# Mutating a minibinder against a DUF4279 protein

The target is a DUF4279 domain-containing protein from Roseibacillus ishigakijimensis, and the binder is a 72-residue miniprotein.

Target sequence: MGVLFLEKSAFALGLNEPVSDWWCRESFAMCVLRIVSPSCSFRDRPELEMLPVVDICEKGDARFGKSRRPASQFSVTVEVSNAEWDELPSQFDDACEFLQNYWEELRSLLDLVADGKGCLDFPCWSRLSEGVLMQSDVLPANLISLAGRLGLEIELSCYQKSFFDEVDEPDKNFD

Starting design: MKLTKRQFRRVSWEARKAVFEIQAIAAFKIPDADEQIQNRIDDVAEITGFRLTVIFDPADGGRVFVSARPVQ

Structure prediction before any mutation:
Amino acid sequence: MGVLFLEKSAFALGLNEPVSDWWCRESFAMCVLRIVSPSCSFRDRPELEMLPVVDICEKGDARFGKSRRPASQFSVTVEVSNAEWDELPSQFDDACEFLQNYWEELRSLLDLVADGKGCLDFPCWSRLSEGVLMQSDVLPANLISLAGRLGLEIELSCYQKSFFDEVDEPDKNFD
Amino acid sequence: MKLTKRQFRRVSWEARKAVFEIQAIAAFKIPDADEQIQNRIDDVAEITGFRLTVIFDPADGGRVFVSARPVQ
């Protein structure tokens, strides 16, 4: 019998969880670009064909098939970096490369949503623990310049590892 | 409390999305903001099995603090 190896992508994004999960590479998050507008739909925008979109939501649509709670705004989420949460410098470099590679598409899209907002969200781990006075993370000047020229906010989302069970899933099947 | 690796991945992904949407609800002054915010929290609970507590003050520069508890 041939043993298949999963290399994959959807598990790294954290959106799909079923299959051979304990074989998957550990990935806790990635840098994403989020754009939201109260009035402008993204669904038919040609700019999105070039972008690695991972989620689109129409205002008024149910977020989930069975949900009765309509979305209050239009939104799109784009993958920017798959670097780990302990690899902020890599996430920053990937973001610079992303903004440069897709500059025209992003410029056009963000000009469209003048009444909206766009944000680069960088997840990272808190490194504060007993005996650590402070944590410092430096945003490269190039990232600040590129994001600023597009009118993008930059968000650092800091997470406590204490919520994460390092021993994890020994005998539970909540998959 | 502690989350399994899978639970943490799912909860953090959905929380990041919900927090951004909640901040946008406030920024755009969406009608029925309290209901819409509660809807986002309810969506996360339904997807992940965890209920978020979101502390957010629009006048405080957009800073947000989030915790999560099992729905039960």

The binder's first helix lies across the target's strands, with R16 pairing with target D121 and F20 resting on target R34, V36, K117 and C119. Its second helix meets the target loop carrying F64 and R69, while its N-terminal tail runs beside target F163 and D165.

All structures and binding effects here come from computation, not measurement. Each variant is compared with the template, the best design up to that point.

## S12V/Q23R

Binder S12 sits against target W85 and Y159, while Q23 only grazes target K117 and E155. With both mutations included, the binder is predicted to outbind the starting design, and this variant becomes the template.

V12 offers the same aromatic rings a greasier surface, and R23 forms a salt bridge with target E155. Either could explain the gain.

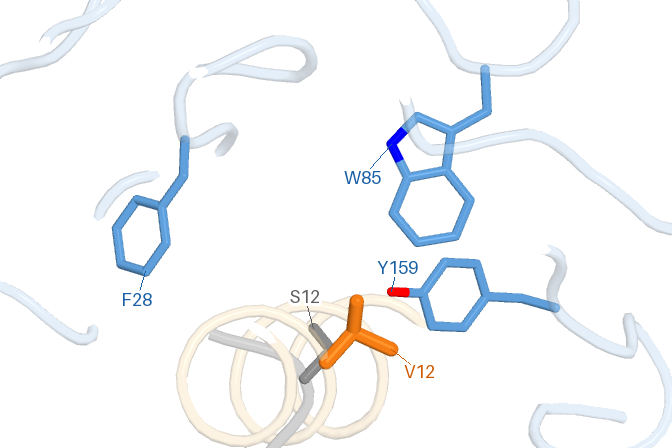
S12V beside target W85 and Y159, with the old side chain in gray, the new one in orange and target residues in blue. These views use one predicted model apiece and draw its polar contacts as dashes; the text goes by what most predictions agree on, which may be fewer bonds.

## R16N/R40D

Besides pairing with target D121, R16 hydrogen-bonds to the backbone of target M30 and lies against P123 and Y159. R40, in helix 2, bonds to the target's R69 backbone. Predicted binding is lower than for the template, which stays.

N16 hydrogen-bonds to target R34, D121 and Y159, and D40 pairs with target R63. These additions apparently cannot replace arginine's reach and charge.

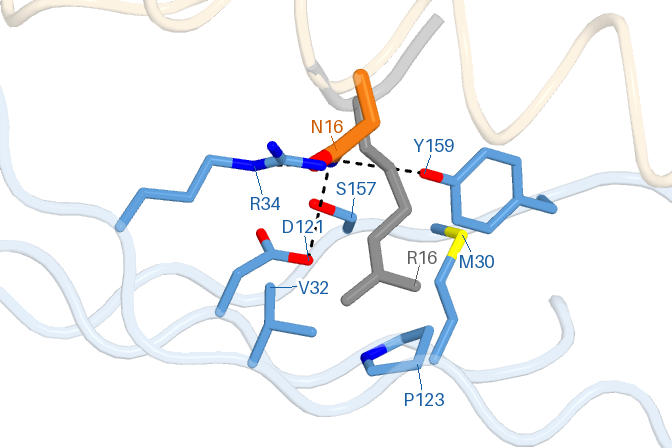
R16N with target M30, R34, D121 and Y159.

## L3E/F8P/R16H

L3 pairs backbones with target F163, F8 nestles among target W85, W125, F163 and F164, and R16 holds target D121. In short, the prediction is much worse.

The binder shifts, E3 finds no steady partner, P8 keeps only target F164, and H16 lacks the salt bridge. Proline may also disturb helix 1.

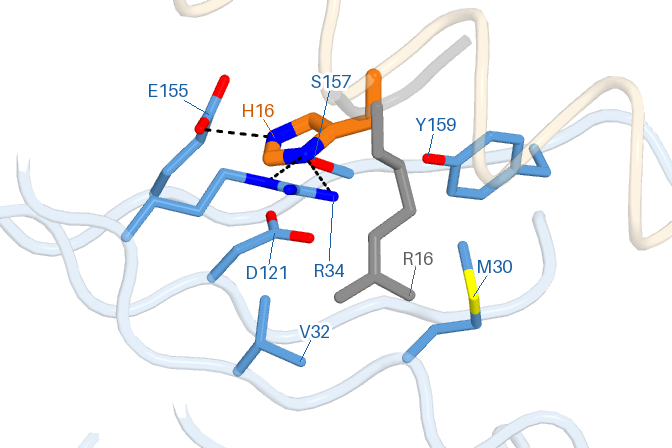
R16H with target R34, D121 and E155.

## T4Y/E21Q/A24M

T4, in the tail, has no steady contact. In helix 1, E21's backbone bonds to target Q73, and A24 touches target V36. Set against the template, the variant's modelled binding is about the same, so the template is kept.

Y4 lies along target V167 to P170, M24 reaches target K117, and Q21 merely brushes target Q73. Extra contacts need not add up to a better design.

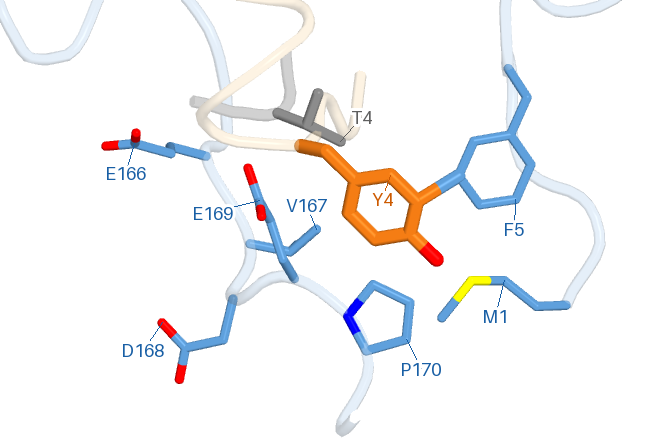
T4Y alongside target V167, D168, E169 and P170.

## E21K/Q36L

E21, with its backbone bond to target Q73, turns positive, and Q36, which rests on target S72 from helix 2, turns hydrophobic. With this pair included, the binder is expected to fall far short of the template.

L36 still touches target S72, but K21 sits near target R63. Repulsion between these positive charges is a plausible cause.

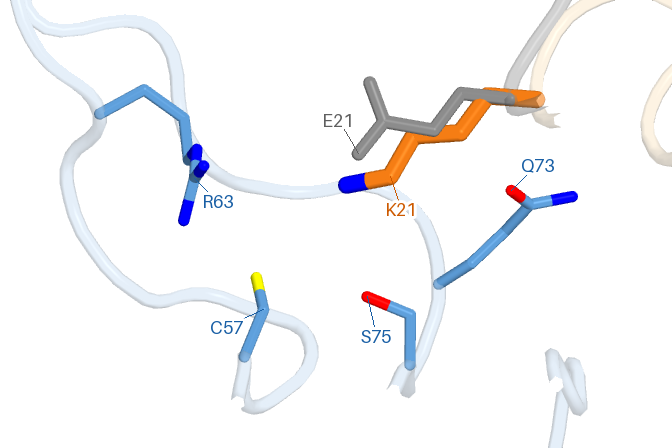
E21K near target R63 and Q73.

## V12A/Q36R/E46A

V12 contacts target W85 and Y159, Q36 contacts target S72, and E46 in helix 2 forms salt bridges with target R68 and R69. Computed binding strength is far below the template's.

A12 and R36 keep their neighbors, but A46 loses its hold and the binder moves. Removing an acid from beside an arginine-rich loop probably hurts, as may shrinking position 12.

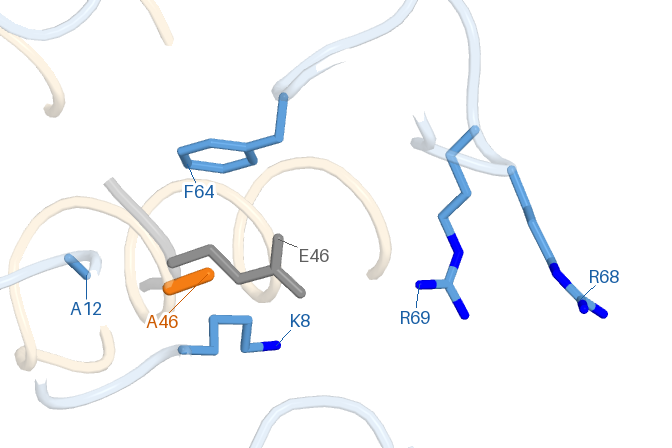
E46A with target F64, R68 and R69.

## R23M/E46R

R23 pairs with target E155, and E46 with target R68 and R69. If I had to sum up the prediction, it would be much worse.

M23 has no steady partner, and R46 puts a positive charge beside target R69. Both positions lose their charge pairing, so the blame may be shared.

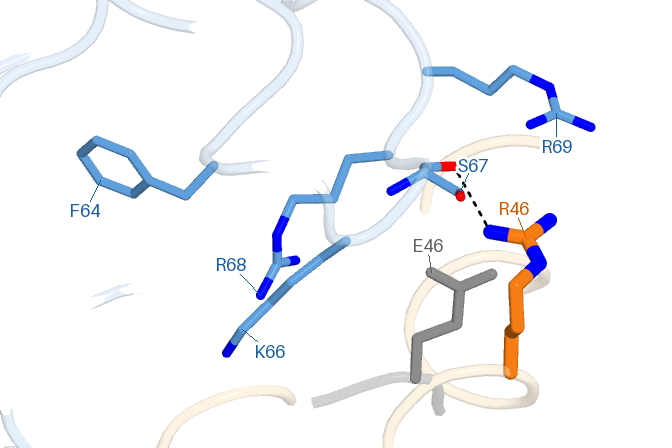
E46R with target F64, R68 and R69.

## E14R/R16M/I30S

E14 in helix 1 pairs with target R63, R16 with target D121, and loop residue I30 lightly touches target P38, S72 and Q73. Against the template, predicted binding is far inferior.

The variant cannot be placed reliably, so its contacts are unknown. Reversing one paired charge and removing another is a reasonable suspect.

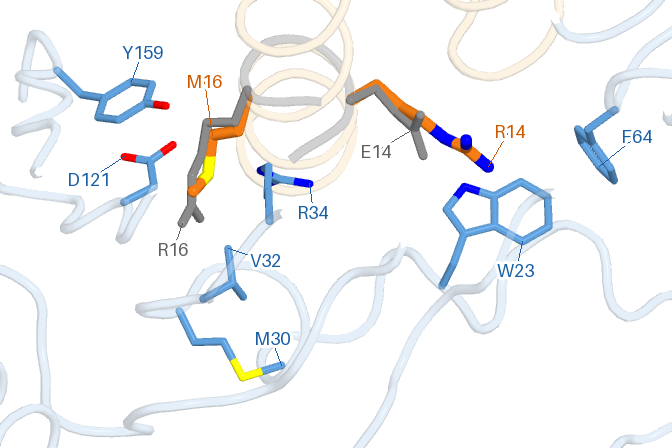
R16M and E14R with target R34, F64 and D121.

## W13M/R16I/A24N

W13 lies on a hydrophobic target patch that includes F28, A29, V32 and V54. R16 holds target D121, and A24 touches target V36. With these mutations, the binder is predicted to underperform the template badly.

Again no trustworthy pose emerges. Losing both the broad tryptophan ring and the arginine may leave the middle of helix 1 unanchored.

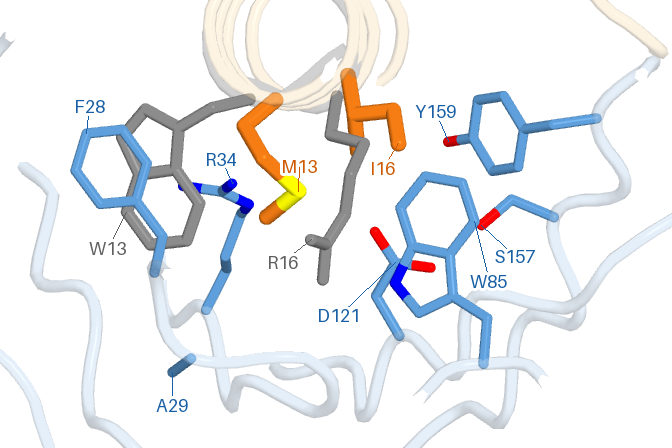
R16I and W13M, with the variant laid onto the earlier design's pose, near target F28, A29 and D121.

## F8A/F28Y/D43E

F8 sits in the target's aromatic cluster, binder F28 covers target V36 to P38 and G116, and D43 in helix 2 pairs with target R69. Modelled binding is much weaker than the template's.

In a shifted pose, A8 keeps only target F164, Y28 bonds to the target backbone from D115 to K117, and E43 turns to target R63. The new polar bonds seem poor compensation for lost packing and R69 pairing.

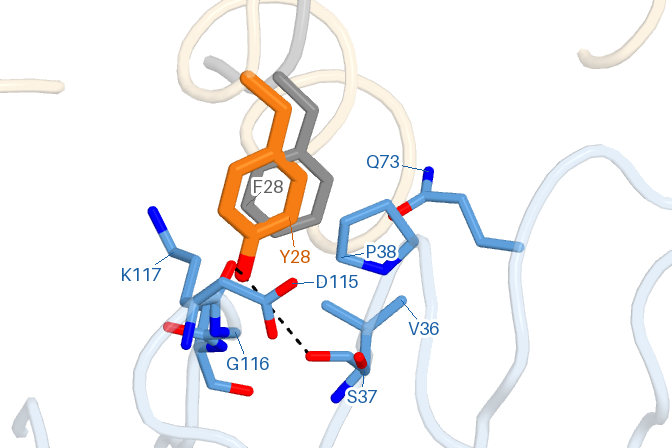
F28Y with target P38, D115, G116 and K117.

## L3K/F20H/A68V

L3 runs beside target F163 and F164, F20 covers target R34, V36, K117 and C119, and A68, in the binder's second strand, skims target F163. The predicted verdict is far worse.

The pose changes, with K3 moving to target V167 and V68 resting on target F163. H20 bonds to target D121 but leaves V36, K117 and C119, suggesting that this site prefers a nonpolar ring.

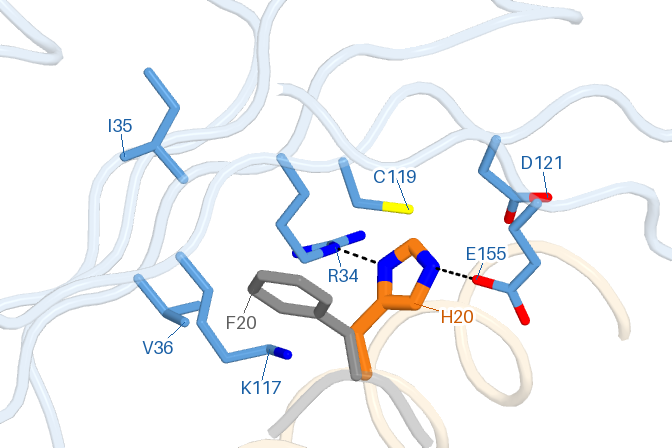
F20H with target R34, V36, C119 and D121.

## F8I/V12L/K17R

F8 and V12 share the target's aromatic cluster around W85, while K17 pairs with target D55 close to R63. Compared with the template, computed binding is superior, and this variant takes over as the template.

L12 now reaches target W125 and F164 as well as W85 and Y159, while I8 lies on target F164 and E166. The binder shifts, and its tail pairs with target V167. R17 loses the salt bridge, so leucine filling space vacated by F8 is the likelier explanation, though no variant isolates it.

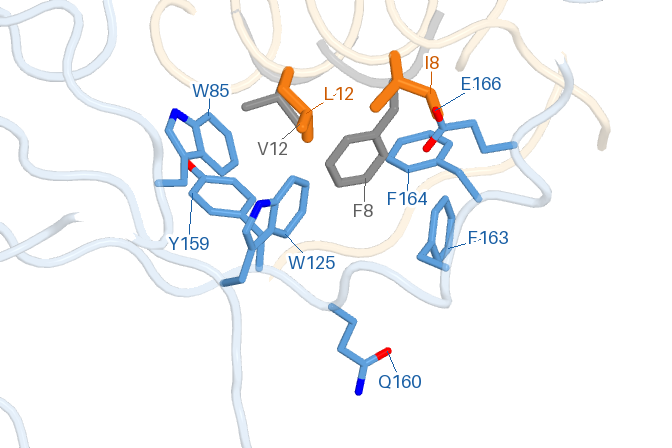
F8I and V12L among target W85, W125, Y159 and F164.

## A24Q/I25N

A24 touches target V36, and its neighbor I25 only grazes target S72 and Q73. With both replaced, the binder is expected to trail the new template by a wide margin.

Q24 stays on target V36, and N25 hydrogen-bonds to target S72 and Q73, so the contacts explain little. Methionine was tolerated at 24, so polarity, or disturbed packing within the binder, may matter more than size.

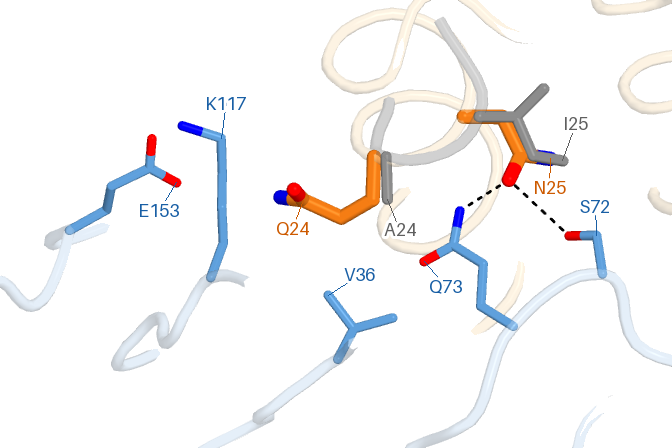
A24Q and I25N with target V36, S72 and Q73.

## Q7N/R10F/I47M

Early in helix 1, Q7 brushes target F11, L13 and L15, and R10 lies on target F28. I47 in helix 2 meets target F64. Predicted binding comes out below the template's.

N7 has no steady contact, F10 moves to target W23, and M47 stays on target F64. The binder shifts and its tail loses backbone pairing with target D165, but the cause is unclear.

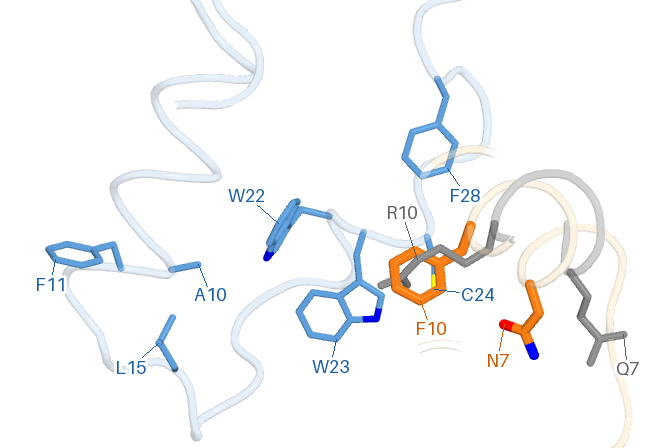
R10F and Q7N with target F11, W23 and F28.

## R23S/Q36D

R23 pairs with target E155 near K117, and Q36 rests on target S72. Summed up, the prediction is much worse.

S23 hardly reaches the target, while D36 keeps its neighbor. As with R23M, the lost salt bridge is a likely cost. Yet every replacement of Q36 has also come in a much poorer variant, for reasons its contacts do not reveal.

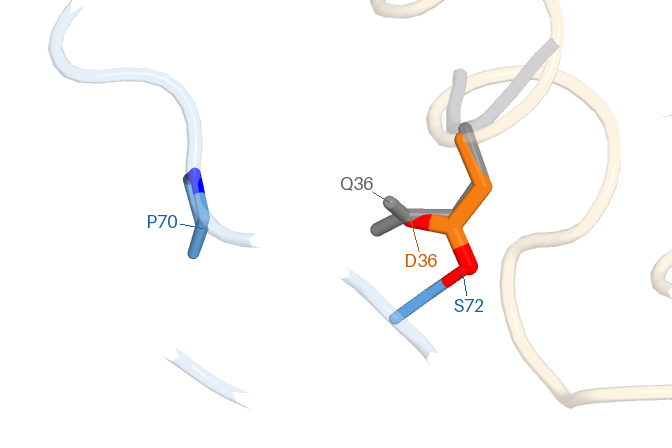
Q36D beside target P70 and S72.

## F28V/D43W

Binder F28 spans target V36 to P38, Q73, G116 and K117. D43 bonds to target S67 and pairs with R69. Next to the template, modelled binding is far inferior.

The binder shifts, V28 barely reaches target Q73, and W43 keeps only target F64. Valine seems too small for its site, and tryptophan cannot supply the missing charge.

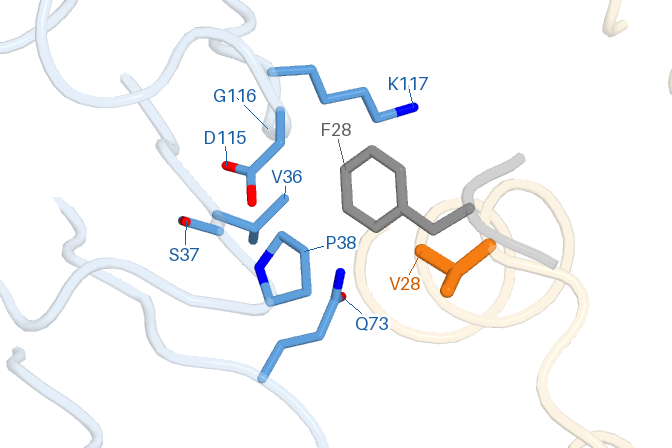
F28V with target V36, P38, Q73 and G116.

## M1K/I47M

M1, at the tip of the tail, lightly touches target F11 and D165, and I47 rests on target F64. With these mutations, the binder is predicted to track the template closely, and the template stays.

K1 pairs with target E169 as the tail slides along, trading old contacts for new, and M47 remains on target F64. This hints that I47M was not the main problem in Q7N/R10F/I47M.

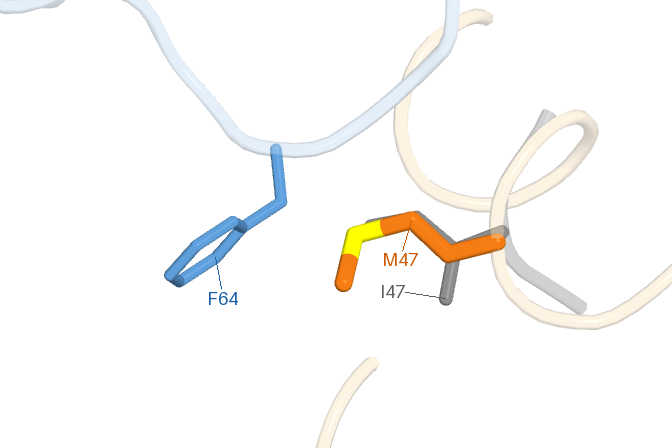
I47M against target F64.

## The best design

The best design is the F8I/V12L/K17R variant, which differs from the start by F8I/S12L/K17R/Q23R. Its predicted binding is far better than the starting design's, and its interface is modelled with confidence.

Final sequence: MKLTKRQIRRVLWEARRAVFEIRAIAAFKIPDADEQIQNRIDDVAEITGFRLTVIFDPADGGRVFVSARPVQ

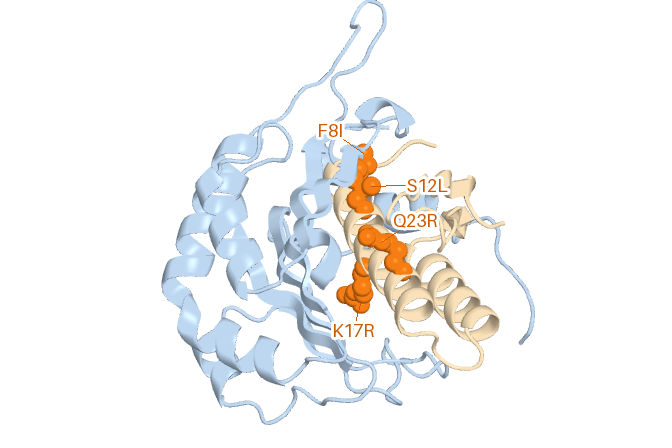
The whole final complex, with the target in pale blue, the binder in pale orange and side chains that differ from the start as orange spheres.

## What this target wants

Since every variant combines mutations, these preferences are inferences. Along helix 1, the predictions favor hydrophobic side chains at 8 and 12, best as isoleucine and leucine, for the target's aromatic cluster. They also favor tryptophan at 13 over target V32 and V54, phenylalanine at 20 and 28 on either side of target V36, and a nonpolar residue at 24.

Charge should match locally: arginine at binder 16 for target D121, arginine at 23 for target E155, and aspartate at 43 and glutamate at 46 for target R69. Glutamine is the safest choice at binder 36, and the tail is best left with leucine at 3, although 1 and 4 appear tolerant.

The predictions discourage positive charges at binder 21 or 46, alanine or proline at 8, and giving up hydrophobic packing or the salt bridges at 16 and 23 for extra hydrogen bonds.